Mutations in a nanobody designed against a TonB C-terminal domain-containing protein

The target was a TonB C-terminal domain-containing protein from unclassified Acidobacteriota.

Target sequence, possibly a single domain: MGGVVGGLPQAPPPPARVVRIGGQLVAPRKVRDVQPVYPDLAVQSRVSAVVILEARVDTRGHVKTVTVLKGHPLFDDAALAAVKQWRYQPLLLNGEPTEFILTVTVLFNLQNR

Starting nanobody, numbered sequentially along the chain: EVQLAESGGGLVEPGGSLRLSCAASGRFKRLSLMGWGRQAPGKQRELVATINSRGSTYYVDSVKGRFTISRDNAKNTVYLQMNSLKPEDTAVYYCNALYKDLDGRKRTSWGQGTQVTVSS

Computed backbone of the complex, before any changes:
Amino acid sequence: MGGVVGGLPQAPPPPARVVRIGGQLVAPRKVRDVQPVYPDLAVQSRVSAVVILEARVDTRGHVKTVTVLKGHPLFDDAALAAVKQWRYQPLLLNGEPTEFILTVTVLFNLQNR
Amino acid sequence: EVQLAESGGGLVEPGGSLRLSCAASGRFKRLSLMGWGRQAPGKQRELVATINSRGSTYYVDSVKGRFTISRDNAKNTVYLQMNSLKPEDTAVYYCNALYKDLDGRKRTSWGQGTQVTVSS
Repeated sequence: MGGVVGGLPQAPPPPARVVRIGGQLVAPRKVRDVQPVYPDLAVQSRVSAVVILEARVDTRGHVKTVTVLKGHPLFDDAALAAVKQWRYQPLLLNGEPTEFILTVTVLFNLQNR
Repeated sequence: EVQLAESGGGLVEPGGSLRLSCAASGRFKRLSLMGWGRQAPGKQRELVATINSRGSTYYVDSVKGRFTISRDNAKNTVYLQMNSLKPEDTAVYYCNALYKDLDGRKRTSWGQGTQVTVSS
């Protein structure tokens, strides 16, 4: 404590560590899964699609931000709305709750209504 | 509840143009996906065009290049510019909106429709 650079001005500490899920780092279990709403306009067209999103999950397991990586104009709004309501178990790295980023996939077909 | 009011339908000659409008009013927190479906006599309602809250559009192949969908979020209005109209475009055109109501629930609404007739 006294030997650290505490006697000199220091930059503010960086934001909470954020890690990207992948490789050997496995995402925590999803504990709240909200299904997307299939749009009425698309029902008779029988359109199916996969929306790929990137979600940032905070230290409490709540989805903070969601970005569409590969989307579909019919389904992006529904996918965003659903994923924003998901919740995960907190990620603990060395006992410390850590924010994480992961890629998620949302499937749209007529059975998912 | 959201009410959708369509306008702009009518009778036109082949090759002509029409512009449909659909204004949303009533109680809601936010509109998301909006668009147009159409129903010709003896057929099921089919998708025509959509525009999402991010401005991305989708068109069925039969209207691609001829129809343009746009929206004015300040007026809660969606438009369908229909050019190079063909007799097979004859139908009742219905506006649809996906919205979040005041309780935060996802809802959908359809307009009552506006007739478009393309005849020689």

All structures and binding outcomes described here were predicted by computation, and none came from an assay.

(1) The first mutant was Thr57Ser/Tyr58Ile, in the binder's CDR2. Thr57 had only grazed target Pro73, while Tyr58 lay against target His72 and Leu74. Benchmarked against the starting design, it ranked lower for predicted binding. Ser57 made no lasting contact, and Ile58 met Pro73 and Leu74 but not His72. Losing the broad aromatic ring may have outweighed new contacts elsewhere, although the two mutations were not separated.

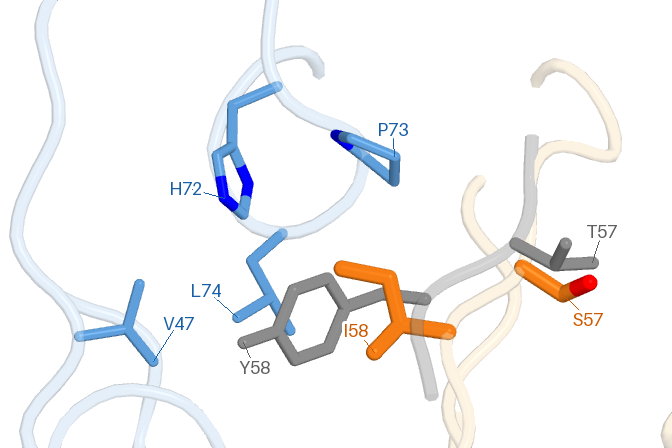
Thr57Ser/Tyr58Ile near target His72, Pro73 and Leu74, with old side chains in gray, new ones in orange and target residues in blue. These views use one predicted model apiece and draw its polar contacts as dashes; only those that persist from model to model count as bonds in the text.

(2) Leu33Glu altered a CDR1 residue that rested on target Pro39 and Leu74 and hydrogen-bonded through its backbone to target Asp77. The mutant was predicted to be a far weaker binder than the starting design. No reliable bound arrangement emerged. A carboxylate would probably be poorly tolerated among nonpolar side chains and beside an aspartate.

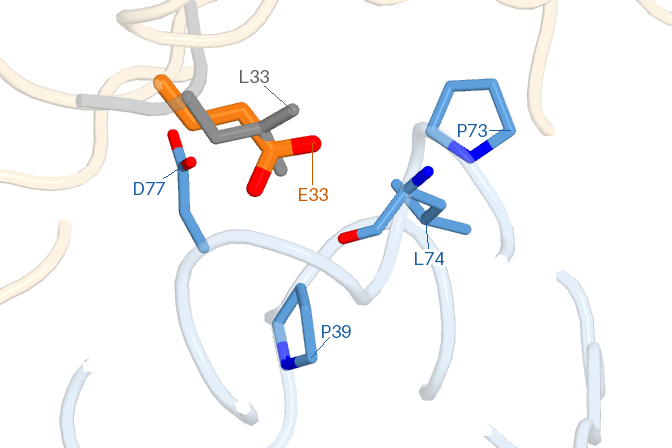
Leu33Glu with target Pro39, Pro73, Leu74 and Asp77.

(3) Lys106Arg/Thr108Asp lay in CDR3, where Lys106 brushed target Val37 and Ala81 and Thr108 touched target Asp40. The change increased the binder's predicted affinity, and both mutations were carried forward. Arg106 settled against Val37 and Ala81, while Asp108 hydrogen-bonded to the backbone of Asp40 despite the nearby like charge. Either the fuller packing or the new bond could have been responsible.

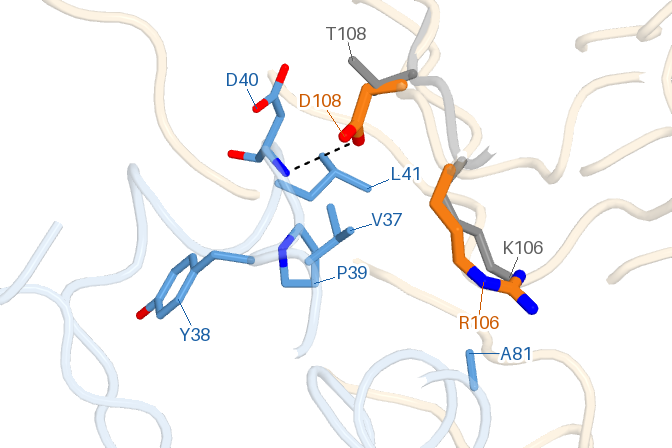
Lys106Arg/Thr108Asp with target Val37, Asp40 and Ala81.

(4) Asp103Glu lengthened a CDR3 side chain that had no persistent contact with the target. It rendered the modelled binder about as sticky as the best design so far and was not retained. Glu103 also stayed clear of the target, so an extra methylene presumably had little to act on.

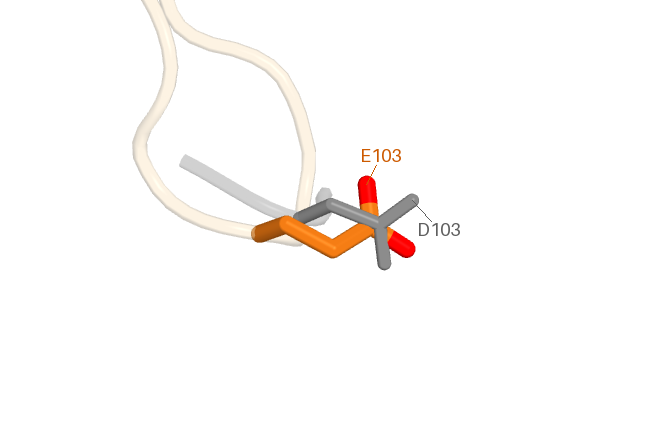
Asp103Glu, with no target residue close enough to be drawn.

(5) Ser56Tyr replaced a small CDR2 residue lying against target Pro73. Computed affinity stayed roughly level with the best design so far, and serine was kept. Tyr56 touched the same proline and nothing more. Aromatic rings often stack well on proline, but the added surface apparently brought no net benefit here.

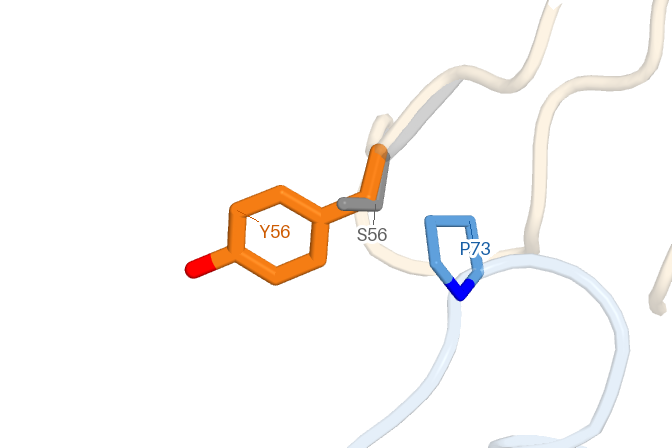
Ser56Tyr beside target Pro73.

(6) Arg106Gln removed the charge from the CDR3 residue contacting target Val37 and Ala81. Compared with the best design so far, it ranked higher for predicted binding and was carried forward alongside Asp108. Gln106 kept both contacts. Elsewhere, binder Arg54 gained packing against target Asp76, and binder Tyr58 lost a contact with target Pro73. A neutral side chain may have suited the two nonpolar partners better, though the contacts alone did not explain the gain.

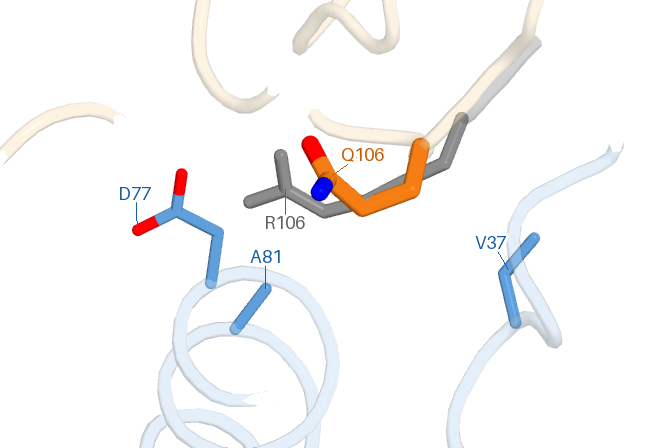
Arg106Gln with target Val37, Asp77 and Ala81.

(7) Arg54Gly/Asp108Val changed two charged residues. Arg54, in CDR2, had formed salt bridges with target Asp76 and Asp77, and Asp108 had bonded to the backbone of target Asp40. The mutant was predicted to be a much weaker binder than the best design so far. The nanobody shifted, Gly54 had no steady partner, and Val108 touched target Asp40, Leu41 and Gln44 without the hydrogen bond. Binder Leu33 also lost its hold on target Pro39 and Asp77. Removing two polar anchors together probably unsettled the interface.

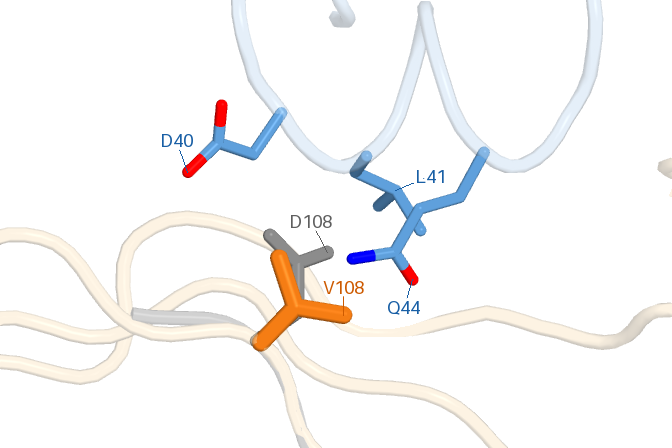
Asp108Val with target Asp40, Leu41 and Gln44, the old binder laid onto the new pose.

(8) Thr50Leu enlarged a CDR2 residue that sat against target Leu41 and Leu74. The change sharply decreased predicted affinity. Leu50 touched Pro73 and Leu74 but not Leu41, and binder Leu47 and Tyr58 both lost contact with Leu74. Although leucine matched the nonpolar surroundings, its bulk appeared to crowd its neighbours away from their shared partner.

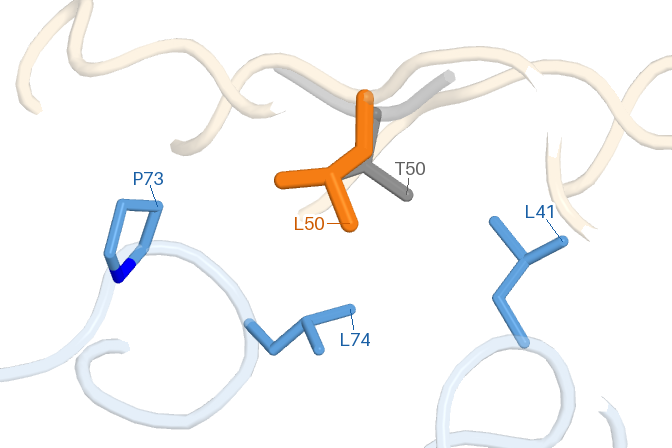
Thr50Leu with target Leu41, Pro73 and Leu74.

(9) Arg30Phe/Gly104Asp paired a CDR1 position lacking steady target contact with a CDR3 glycine that skimmed target Gln85. The modelled binder was left hardly more or less sticky, and neither mutation was adopted. Phe30 found no partner, and Asp104 remained at the fringe of Gln85. Both positions seemed too peripheral for their chemistry to matter much.

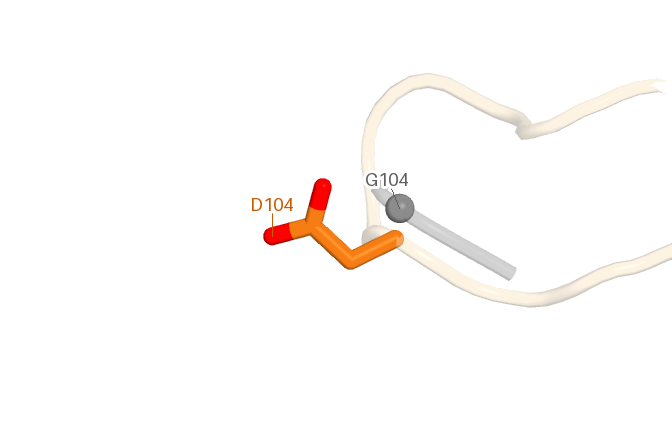
Gly104Asp, with no target residue near enough to be shown.

(10) Gly35Glu/Arg54Asn altered a CDR1 glycine in slight contact with target Leu41 and the arginine that bridged target Asp76 and Asp77. Computed affinity sank far below that of the best design so far. The complex could not be modelled with confidence. Asparagine could not supply salt bridges, and glutamate would have brought bulk and charge toward a leucine, so either mutation might have been at fault.

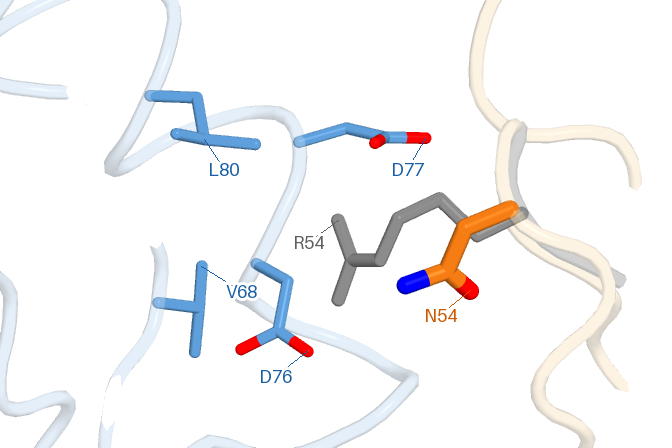
Arg54Asn with target Val68, Asp76, Asp77 and Leu80.

(11) Lys29Ser/Ser32Gly shortened two CDR1 residues, of which only Ser32 had a regular partner, target Asp77. Set against the best design so far, the mutant ranked about equally for predicted binding and was not kept. Ser29 stayed off the target, and Gly32 only grazed Asp77, suggesting that the serine's contact contributed little.

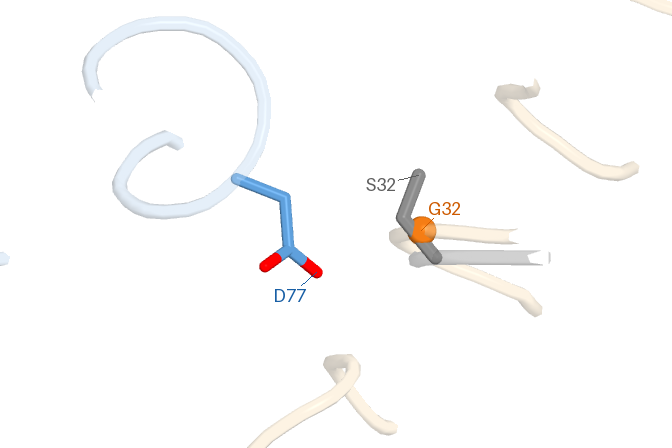
Ser32Gly, from the double mutant, beside target Asp77.

(12) Ser32Gly was next made alone, removing the side chain that touched target Asp77. The mutant was essentially no different from the best design so far in predicted binding, and Ser32 remained. The contact again became marginal. This made it unlikely that Lys29Ser had masked a loss in the preceding mutant.

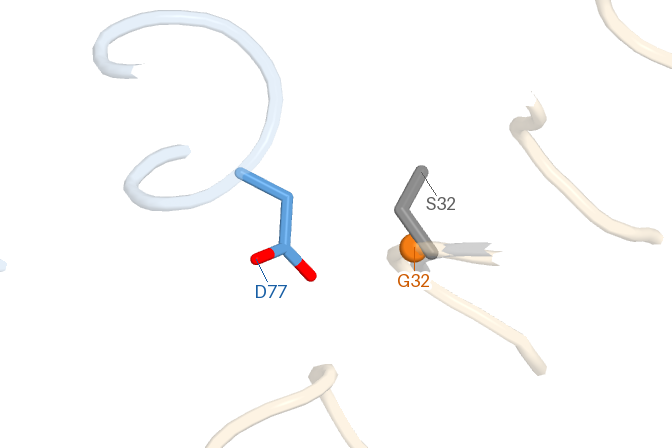
Ser32Gly as a single mutation, beside target Asp77.

(13) Ser53Tyr/Ser56Pro replaced two CDR2 serines. Ser53 had hydrogen-bonded to target Asp77 through both backbone and side chain, and Ser56 had touched target Pro73. The change greatly decreased predicted affinity. Pro56 still met Pro73, but Tyr53 merely leaned on Asp77, and the backbone bond from binder Leu33 to that aspartate also vanished. Disruption of these bonds was the likely cause, whether through the tyrosine's bulk or the proline's constraint on the loop.

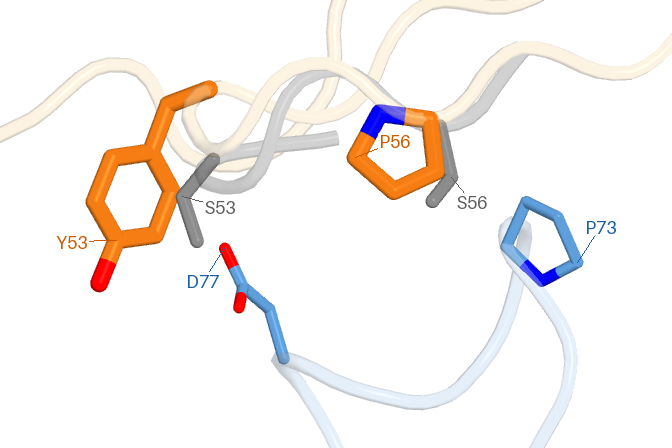
Ser53Tyr/Ser56Pro with target Pro73 and Asp77.

(14) Gly104Asp, now alone, added a carboxylate where CDR3 lightly touched target Gln85. It left the modelled binder about as sticky as before and was not carried forward. The contact remained faint, consistent with a position at the rim of the interface.

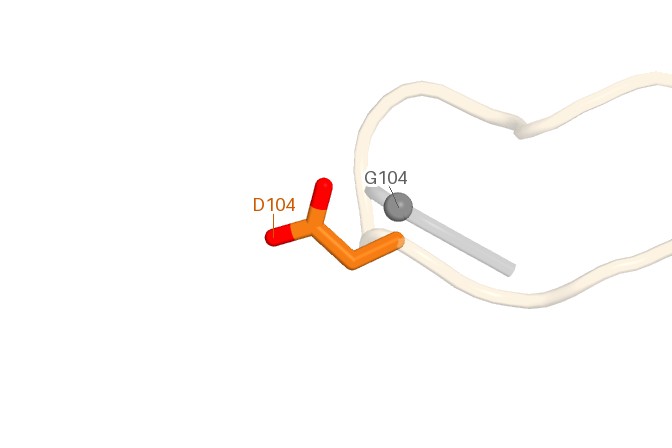
Gly104Asp as a single mutation, with no target residue within drawing range.

(15) Asn52Gln/Asn96Leu changed a CDR2 residue hydrogen-bonded to the backbone of target Pro73 and a CDR3 residue resting on target Leu41. Expected affinity fell far below that of the best design so far. No dependable binding geometry was found. The longer glutamine may have overshot its backbone partner, or leucine may have fitted poorly beside Leu41, but the effects could not be separated.

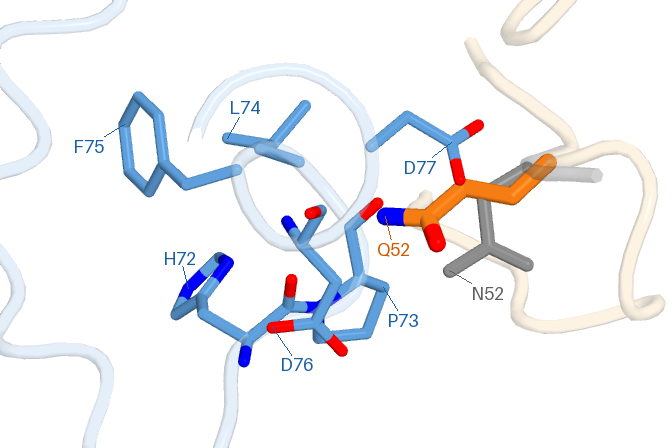
Asn52Gln with target residues His72 to Asp77, the mutant laid onto the earlier design's pose.

(16) Leu33Pro returned to the CDR1 residue that contacted target Pro39 and Leu74 and bonded to target Asp77. Benchmarked against the best design so far, it ranked far lower for predicted binding. Pro33 retained only Leu74. Although some contacts formed elsewhere, binder Asn52 lost its bond to target Pro73 and binder Ser53 its backbone bond to Asp77. Proline has no amide hydrogen to donate, and the resulting disturbance seemed to spread into CDR2.

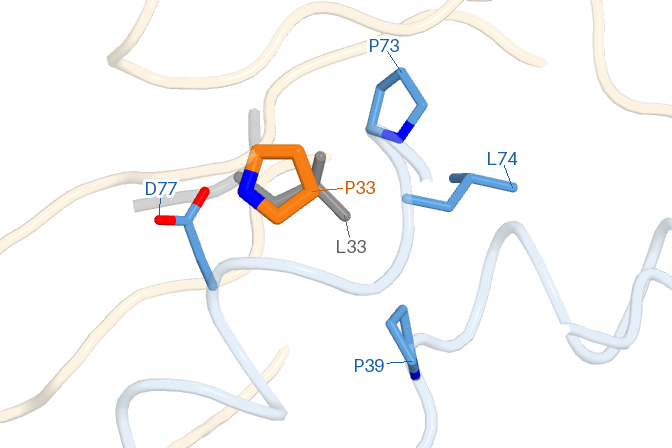
Leu33Pro with target Pro39, Pro73, Leu74 and Asp77.

(17) Ser32Glu/Leu33Phe enlarged the serine touching target Asp77 and the adjacent leucine lying on target Pro39 and Leu74. The mutant was predicted to be a weaker binder than the best design so far. Phe33 preserved the backbone bond to Asp77 and the Leu74 contact, but exchanged Pro39 for target Leu41, which binder Thr50 ceased to touch. Glu32 lay against Asp77. Crowding by the ring, repulsion between the acids, or both could have accounted for the decline.

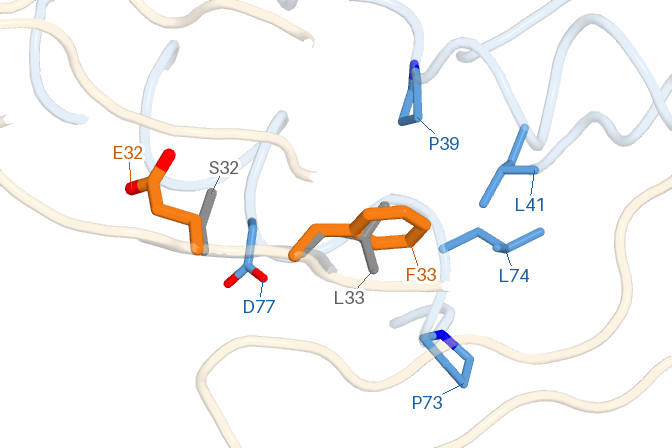
Ser32Glu/Leu33Phe with target Pro39, Leu41, Leu74 and Asp77.

(18) Leu102Ser made a CDR3 residue with no lasting target contact smaller and more polar. The change did not appreciably alter predicted affinity and was not kept. Ser102 likewise stayed off the target, which presumably explained the tolerance.

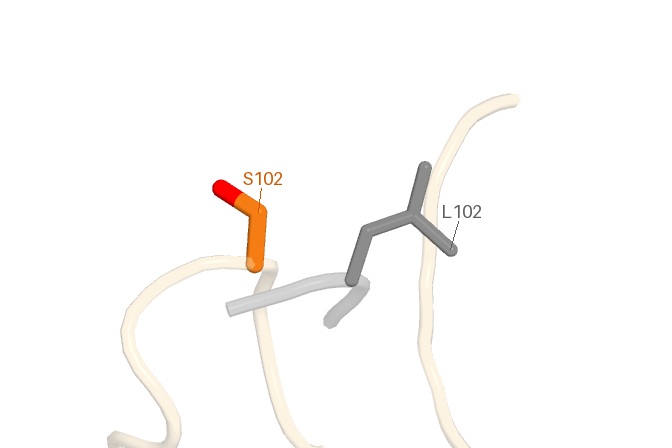
Leu102Ser, with no target residue close enough to appear.

The best design overall was mutant 6, which differed from the start by Lys106Gln/Thr108Asp. Its interface was modelled with confidence, and its predicted binding was far better than that of the starting nanobody.

Final sequence: EVQLAESGGGLVEPGGSLRLSCAASGRFKRLSLMGWGRQAPGKQRELVATINSRGSTYYVDSVKGRFTISRDNAKNTVYLQMNSLKPEDTAVYYCNALYKDLDGRQRDSWGQGTQVTVSS

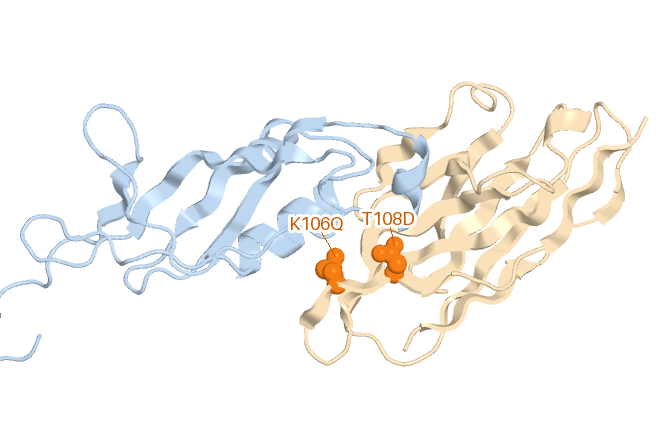
The final complex, with the target in pale blue, the binder in pale orange and the side chains that differ from the start as orange spheres.

Taken together, the predictions favored a close fit to the nonpolar patch formed by target Pro39, Leu41, Pro73 and Leu74. Binder Leu33, Leu47, Thr50, Tyr58, Asn96 and Trp110 covered it, although framework residues 47 and 110 were never varied. The preferred side chains were leucine at 33, with its backbone free to hydrogen-bond, a compact threonine at 50 and, less certainly, an aromatic ring at 58.

Beside this patch, the predictions favored hydrogen-bond donors and a positive charge for the target's acidic helix. Binder Ser53 and the Leu33 backbone engaged target Asp77, Arg54 bridged Asp76 and Asp77, and Asn52 held the backbone of neighbouring Pro73. Evidence for positions 52 to 54 came only from double mutants. In CDR3, neutral Gln106 was preferred to arginine against target Val37 and Ala81, while Asp108, never tested alone, joined Trp110 in hydrogen-bonding to target Asp40.

The predictions argued against an acid or proline at binder position 33, added bulk at 50, and combinations that removed Arg54 or broke the bonds to target Asp77. Mutations at binder positions 29, 30 and 102 to 104, along with Ser32Gly and Ser56Tyr, made little predicted difference.